Design review of an antibody Fv against YwpF

The surface that this antibody Fv covered on YwpF, a protein from Bacillaceae, consisted mostly of strands, with hydrophobic side chains lying among charged ones, and extended to the N-terminus and nearby loops. All structures and binding outcomes here were computed, and none was measured.

Target sequence, possibly one domain of the protein: MKTFKIAGFYLAEQDEPQEIELLDGLIINREDDKRSWLIELFVHPKYEELFRELEKREDELKVQVLITHPNNDPALFSARVRELNTLEDGTSVLLEGRLRQMRNEYAKQVLSDLVGKGLSGENLVNTFNTHLKQRKNAPSPSVKET

Starting binder: VH: QVQLQESGPGLVKPSETLSLTCTVSGFSGKFAFDHWVRQAPGKGLEWLGVINTDGITSYNTPFTSRLTISVDTSKNQFSLKLSSVTAADTAVYYCARWESLLSYHWGQGTLVTVSS VL: EIVLTQSPDFQSVTPKEKVTITCRASQSVESLLHWYQQKPDQSPKLLIKHANKLMSGIPSRFSGSGSGTDFTLTINSLEAEDAATYYCQQIHSSQQTFGQGTKLEIK

Backbone model:
């Protein structure tokens, strides 16, 4: 189990991630057999209604967490709101989630699909590289804050 | 207003099992991390381990073969069992609860003496 | 295991003086370090969380600073009631550890 400070948090339910401004935040990798993570946010009261609605959901949320430094790449999670507490100077939100693993599995799936379509040689390499560029530049789905 | 109270035998014979219970009152229903910490006479604080509300544990490495921490949510209690004790296990044992980023609570501590 | 080394082990101090206690970690704990005060026959009391966040009800003469491996607890104007043993604790690793303690006594 390791604990880290959160430098940024985003709801990624729509095309553009919605930033949630944090007063404080911790993320805990429990390193258990379920590979679960705890995400604890302390947020301005203006976010309370938003998280109360998210707490009612039965499906998982797509969220992005900047761990330790704001310049780090976002870690992607499927999470749900577990607990929400109203306090004098903010709202405490506890989420539980799983880290989404997209590294070798995405690349392997793309390669397998292209081979299955009969691509080979330089055409396979070029098409594969194009898919990797699209993946690198493509944003995650997000909810735009209004 | 969360309060913790340790309970259990103050005297344990060598080679037997030390067993303590922490009773939590004023419980808020929050997700928590429940810790055991000990302090030998005249010595510093030693972290033993933690259990969360879901029953997930982490133990201090020297104790992994002898230590069991458990939770009973129906009784608002969590427990320590330390097997095969020696005089080196004589200490004040503290329970502590960490509720989120927000609150940290300690019990009063209980002295356990290991003596024949 | 992350070892926390405090300095000094013991200090005899005069009221109203500024006191500085250090805690050095064997590897980075980022800002995930706490400071505790323990008086004789009492449980530890959390003074400062996350290196520099003063807990509610703790006098403003206490402050904390540092990140990574080097941390400092400062008591800006010592009072007689501050005679105690002080511990740092890291919570970055699941193998949580305490420093060995720093005992402050009043001259």
């Amino acid at each position: 189990m390791k604990t880290f400070k959160i430098a940024g948090f985003y709801l990624a339910e729509q095309d553009e991630p919605q930033e949630i401004e944090l007063l404080d935040g911790l993320i805990i990798n429990r390193e258990d057999d379920k590979r679960s993570w705890l995400i604890e946010l302390f947020v301005h009261p203006k976010y309370e209604e938003l998280f109360r609605e998210l707490e009612k959901r039965e499906d998982e949320l797509k969220v992005q967490v900047l761990i330790t430094h704001p310049n780090n790449d976002p870690a992607l999670f499927s999470a749900r709101v577990r607990e929400l507490n109203t306090l004098e100077d903010g709202t405490s939100v506890l989420l539980e989630g799983r880290l989404r693993q997209m590294r070798n599995e995405y690349a392997k799936q793309v390669l397998s699909d292209l081979v299955g379509k009969g691509l080979s040689g330089e055409n396979l390499v070029n098409t594969f590289n194009t898919h990797l560029k699209q993946r690198k530049n493509a944003p995650s789905p997000s909810v735009k804050e209004t | 207003q969360v309060q913790l109270q340790e309970s259990g035998p103050g005297l344990v014979k060598p080679s037997e099992t030390l067993s303590l219970t922490c009773t939590v009152s004023g419980f808020s229903g929050k997700f928590a991390f429940d810790h055991w910490v000990r302090q030998a006479p005249g010595k510093g604080l030693e972290w033993l381990g933690v259990i969360n509300t879901d029953g997930i544990t982490s133990y201090n490495t020297p104790f992994t073969s002898r230590l069991t921490i458990s939770v009973d949510t129906s009784k608002n209690q969590f427990s320590l069992k330390l097997s095969s004790v020696t005089a080196a296990d004589t200490a004040v044992y503290y329970c502590a609860r960490w509720e989120s980023l927000l609150s940290y609570h300690w019990g009063q501590g209980t002295l356990v003496t290991v003596s024949s | 295991e992350i070892v926390l080394t405090q300095s000094p082990d013991f200090q005899s101090v005069t009221p109203k003086e500024k006191v500085t206690i250090t805690c050095r970690a064997s590897q980075s704990v980022e800002s995930l370090l706490h400071w505790y005060q323990q008086k004789p026959d009492q449980s530890p009391k959390l003074l400062i969380k996350h290196a520099n966040k003063l807990m509610s009800g703790i006098p403003s003469r206490f402050s904390g600073s540092g990140s990574g491996t080097d941390f400092t607890l400062t008591i800006n104007s010592l009072e007689a009631e501050d005679a105690a043993t002080y511990y740092c604790q890291q919570i970055h690793s699941s193998q949580q550890t305490f420093g060995q303690g720093t005992k402050l006594e009043i001259k």

Numbering is sequential along each chain and follows no antibody scheme. Each step modified the incumbent, meaning the best design up to that point.

It was through heavy-chain D54I and L101G that the binder was first modified, and its predicted affinity fell sharply. Heavy-chain Asp54 had formed salt bridges with target Arg30 and Arg82, while heavy-chain Leu101 had rested against target Asp24, Gly25, Leu26 and Glu40. The variant could not be placed reliably and was dropped. Losing either the charge or the leucine's bulk could have been responsible.

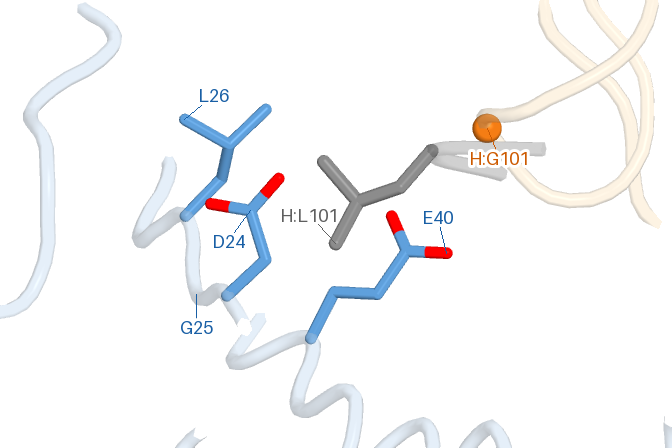
Heavy-chain L101G is overlaid on the earlier pose near target Asp24, Gly25, Leu26 and Glu40, with the old side chain gray, the new one orange and target residues blue. These views use one predicted model apiece and draw its polar contacts as dashes; the text counts only contacts that most of the models share.

Light-chain L32I appeared to have no effect on predicted binding. Isoleucine lay against target Thr3, Phe4 and Lys5 just as leucine had, suggesting that this patch accepted either branching of a similarly sized hydrocarbon. The starting design remained the incumbent.

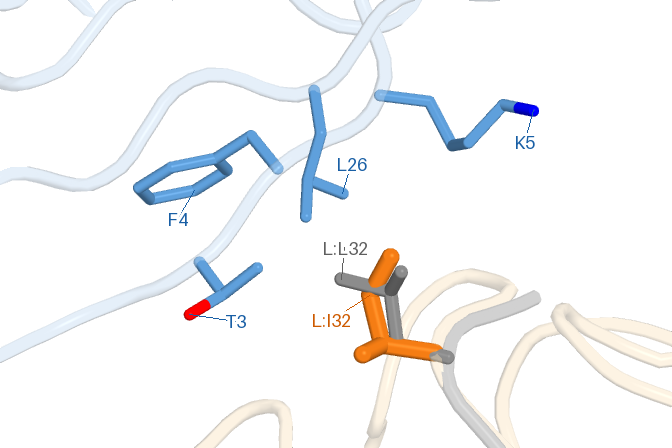
Light-chain L32I is shown with target Thr3, Phe4, Lys5 and Leu26.

Introducing heavy-chain F31R brought a steep decline in predicted binding. The phenylalanine, in CDR-H1, had nestled against target Leu38, Arg82 and Leu94. No dependable pose emerged for the variant, but a positive charge was probably ill suited to two leucines and another arginine. The substitution was discarded.

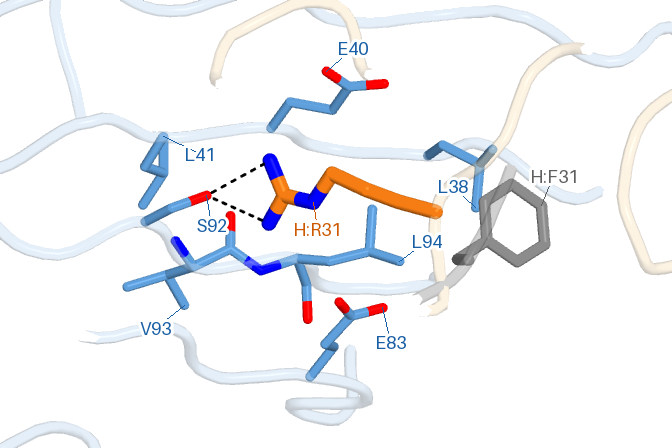
Heavy-chain F31R is shown with target Leu38, Glu40, Glu83 and Leu94.

Carrying light-chain H92F, the binder was predicted to be far weaker than the incumbent. The histidine, in CDR-L3, had touched target Phe4 and hydrogen-bonded to the backbone of target Thr3 through both its backbone and its side chain. Phenylalanine's ring cannot make such a bond, which may explain the loss, although the variant's placement was uncertain. Histidine stayed.

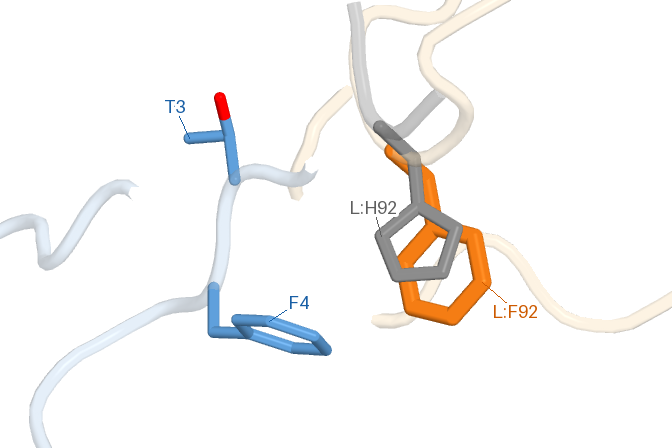
Light-chain H92F is shown with target Thr3 and Phe4.

With heavy-chain G29R, the next variant outperformed the incumbent in predicted binding and replaced it. Glycine had only grazed target Glu83, whereas arginine lay along that residue and formed a salt bridge with target Glu40. Neighbouring heavy-chain Lys30 exchanged its contact with target Asn85 for a backbone hydrogen bond to Glu83. A long, positive side chain seemed to suit this acidic spot.

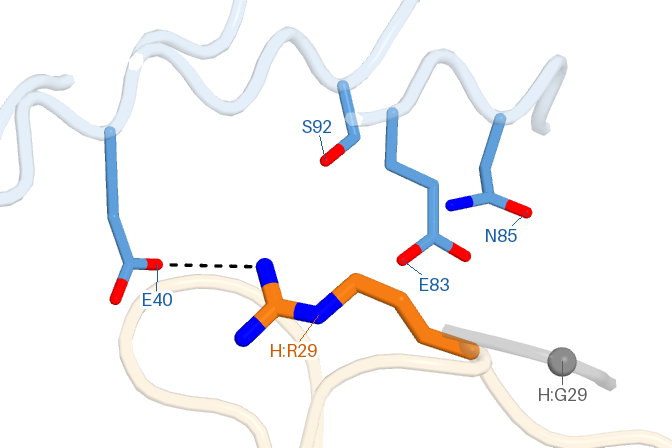
Heavy-chain G29R is shown with target Glu40, Glu83, Asn85 and Ser92, with the old binder overlaid on the new pose.

The binder was then modified through heavy-chain K30R and F31Y, and its predicted affinity held steady. Arginine reproduced the lysine's contacts with target Glu83. Tyrosine preserved the ring's packing and added a hydrogen bond to target Arg30. Both substitutions conserved the existing chemistry, and the pair was not adopted.

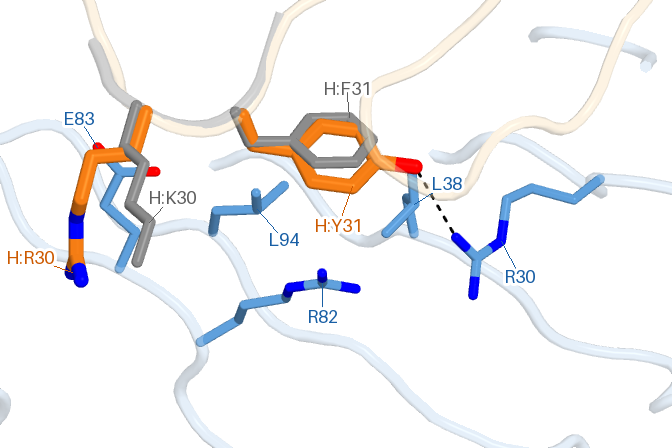
Heavy-chain K30R and F31Y are shown with target Arg30, Leu38, Arg82, Glu83 and Leu94.

Heavy-chain F31Y together with S100G appeared to improve modelled binding, and both were carried forward. Tyrosine again bonded to target Arg30, while glycine gave up the serine's hydrogen bond to target Glu40. Target Leu26 gained a contact with heavy-chain Trp98 and lost one with light-chain His50. Glycine may have let CDR-H3 settle differently, but neither substitution was tested alone, so the gain belonged to the pair.

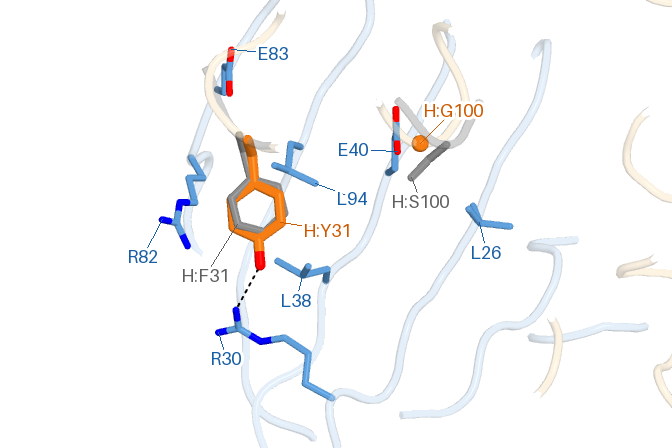
Heavy-chain F31Y and S100G are shown with target Leu26, Arg30, Leu38, Glu40 and Arg82.

Introducing heavy-chain W98Y and light-chain H50M gave a decline in predicted binding. The smaller tyrosine scarcely reached target Leu26, and methionine touched that leucine whereas the histidine had been against target Lys5. Methionine may have been a poor replacement for the broad tryptophan ring on Leu26, though the two effects were not separated. Neither was kept.

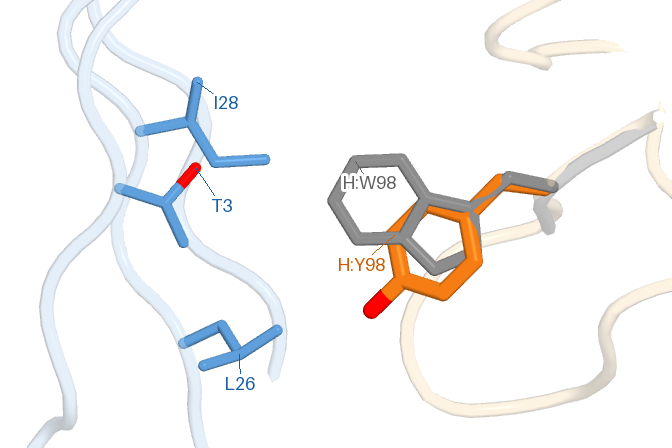
Heavy-chain W98Y is shown with target Thr3, Leu26 and Ile28.

Carrying light-chain L32E and S94V, the binder was expected to be weaker than the incumbent. Glutamate still met target Thr3 and Phe4, but put a charge where a hydrocarbon had been. Valine kept the backbone pairing with target Met1 but lacked the hydroxyl through which serine had also bonded to it. Either change could have been costly, and both were set aside.

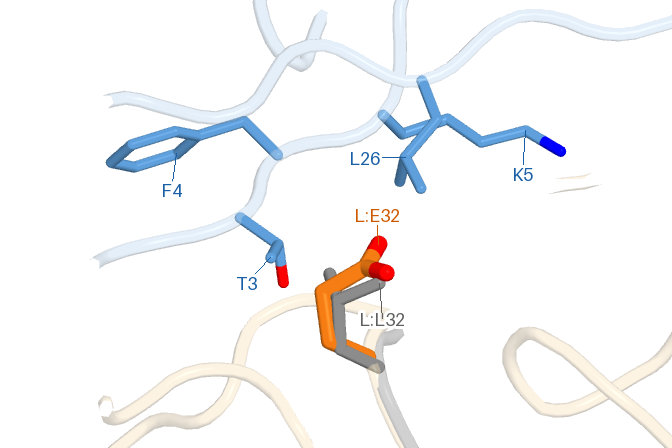
Light-chain L32E is shown with target Thr3, Phe4, Lys5 and Leu26.

With heavy-chain N52D, the design surpassed the incumbent in predicted binding and took its place. The asparagine, in CDR-H2, had hardly touched target Arg30. Aspartate formed a salt bridge with it and also contacted target Met1, as heavy-chain Ile56 and Ser58 now did. Heavy-chain Tyr31 lost its hydrogen bond to target Arg30, but adding a complementary charge without extra bulk apparently more than compensated.

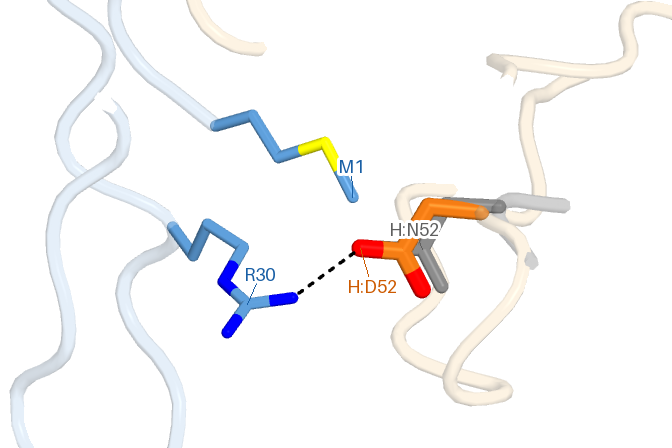
Heavy-chain N52D is shown with target Met1 and Arg30.

It was through heavy-chain R29S and D52M that the next step altered the binder, and predicted affinity dropped steeply. Serine hydrogen-bonded to target Glu83 and methionine leaned on target Arg30, but the salt bridges from both positions were gone. Heavy-chain Asp54 also lost its bridge to target Arg82. Neutral contacts seemed unable to replace the charge pairs, and the incumbent stood.

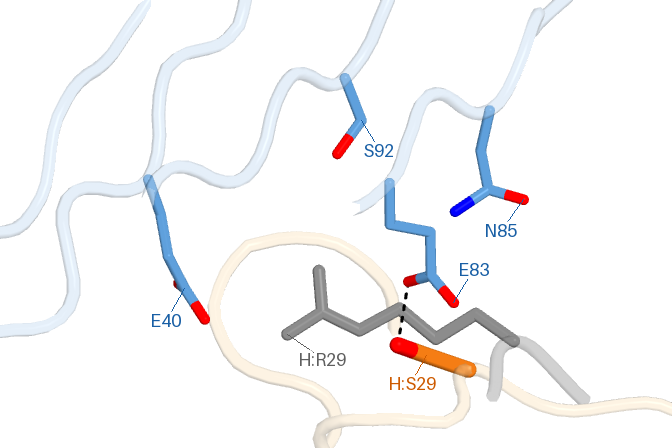
Heavy-chain R29S is shown with target Glu40, Glu83, Asn85 and Ser92.

Heavy-chain K30H appeared to leave computed binding unchanged. Histidine lost the lysine's packing against target Glu83 but retained the backbone hydrogen bond to it, suggesting that the side chain mattered little here. Lysine was retained.

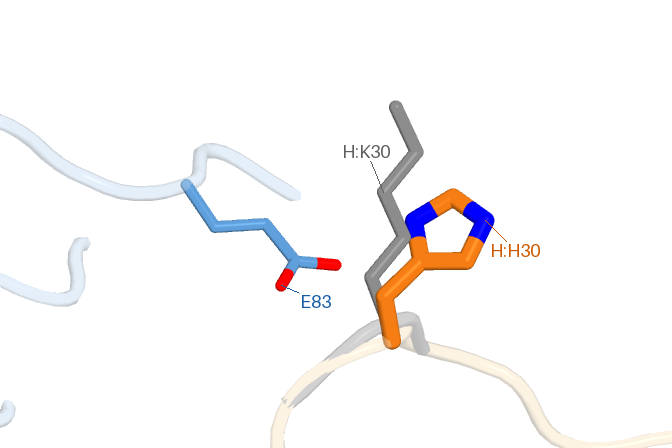
Heavy-chain K30H is shown with target Glu83.

Introducing heavy-chain F33M produced no real shift in predicted binding. Methionine held on to target Met1 and Ile28 while losing the ring's contact with target Leu38. A flexible hydrophobic side chain seemed sufficient, but offered no advantage and was not taken forward.

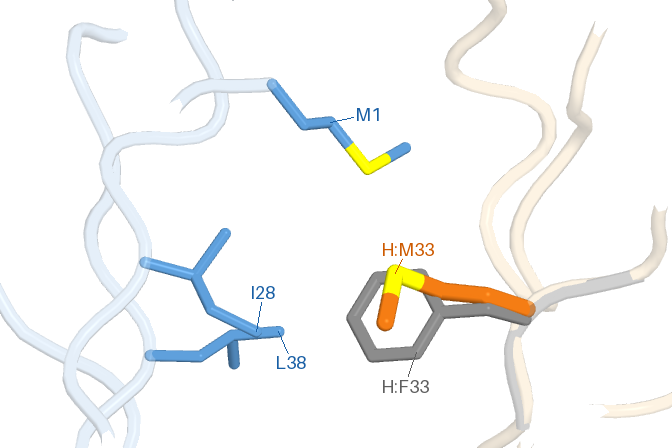
Heavy-chain F33M is shown with target Met1, Ile28 and Leu38.

Carrying heavy-chain Y31E and light-chain L32R, the binder was modelled as much weaker than the incumbent. Glutamate gained a salt bridge to target Arg82, but lost target Leu38 and sat near the like charge of target Glu83. The new arginine lacked the leucine's contact with target Lys5, and light-chain His92 lost its hydrogen bonds to target Thr3. Charge at one or both packing sites probably disturbed the fit, and the pair was rejected.

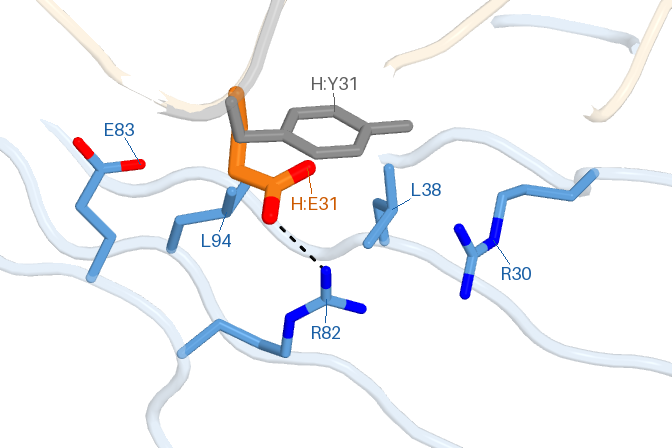
Heavy-chain Y31E is shown with target Leu38, Arg82, Glu83 and Leu94.

With light-chain L32T, the variant underperformed the incumbent in predicted binding. Threonine reached target Thr3 and Phe4 but no longer Lys5. Since isoleucine had been tolerated, the likely problem was a shorter, more polar side chain and not its branching. Leucine stayed.

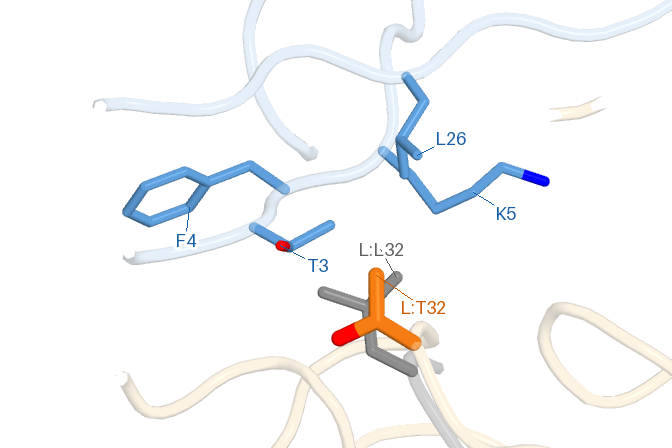
Light-chain L32T is shown with target Thr3, Phe4, Lys5 and Leu26.

When the binder was modified through heavy-chain Y31W and D52Y, its predicted affinity fell a long way. Tryptophan lay against target Arg82, Glu83 and Leu94 but missed Leu38. The new tyrosine touched target Arg30 and Leu38 without the aspartate's salt bridge, and heavy-chain Asp54 lost its bridge to target Arg82. Added bulk, lost charge or both may have been at fault, and neither substitution was kept.

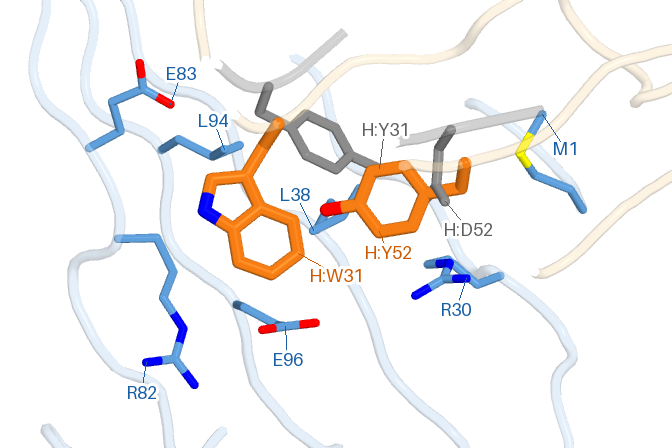
Heavy-chain Y31W and D52Y are shown with target Met1, Arg30, Leu38, Arg82, Glu83 and Leu94.

Light-chain S31W appeared to make no difference to predicted binding. Serine had only brushed target Lys5, and tryptophan reached target His69 instead. Meanwhile, light-chain Lys49 lost a salt bridge to target Asp24 and light-chain Ile91 lost a backbone hydrogen bond to target Thr3, perhaps offsetting the new contact. The incumbent was unchanged.

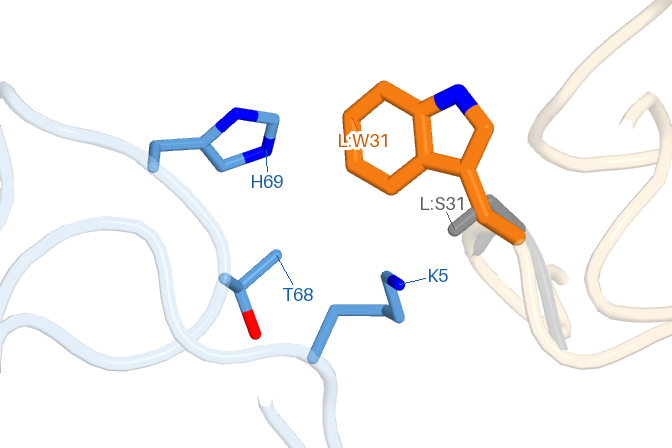
Light-chain S31W is shown with target Lys5, Thr68 and His69.

The best design overall combined heavy-chain G29R, F31Y, N52D and S100G with the starting light chain. It ranked far above the start in predicted binding, and its interface was modelled with confidence.

Its sequence was: VH: QVQLQESGPGLVKPSETLSLTCTVSGFSRKYAFDHWVRQAPGKGLEWLGVIDTDGITSYNTPFTSRLTISVDTSKNQFSLKLSSVTAADTAVYYCARWEGLLSYHWGQGTLVTVSS VL: EIVLTQSPDFQSVTPKEKVTITCRASQSVESLLHWYQQKPDQSPKLLIKHANKLMSGIPSRFSGSGSGTDFTLTINSLEAEDAATYYCQQIHSSQQTFGQGTKLEIK

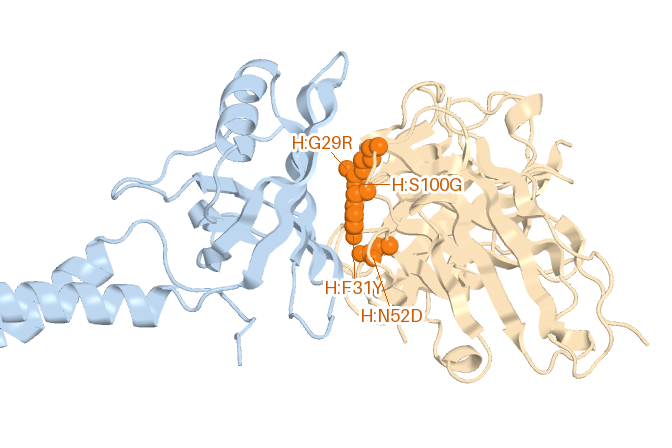
The whole complex is shown with the target pale blue, the binder pale orange and the side chains that differ from the start as orange spheres.

The predictions favored complementary charges around a hydrophobic centre. On the heavy chain, that meant arginine at 29 for target Glu40, aspartate at 52 for target Arg30, and phenylalanine or tyrosine at 31 against target Leu38, Arg82 and Leu94. Paired substitutions gave less direct support for heavy-chain Asp54 near the two target arginines, heavy-chain Trp98 and Leu101 over target Leu26, and heavy-chain Gly100. On the light chain, the predictions favored leucine or isoleucine at 32 and a hydrogen-bonding histidine at 92, both along the target's N-terminal strand.

Heavy-chain positions 30 and 33 and light-chain position 31 tolerated the substitutions tried. The changes to avoid, by prediction, were a charge at heavy-chain 31, a polar or charged residue at light-chain 32, phenylalanine at light-chain 92, and combinations that stripped away the heavy-chain salt bridges.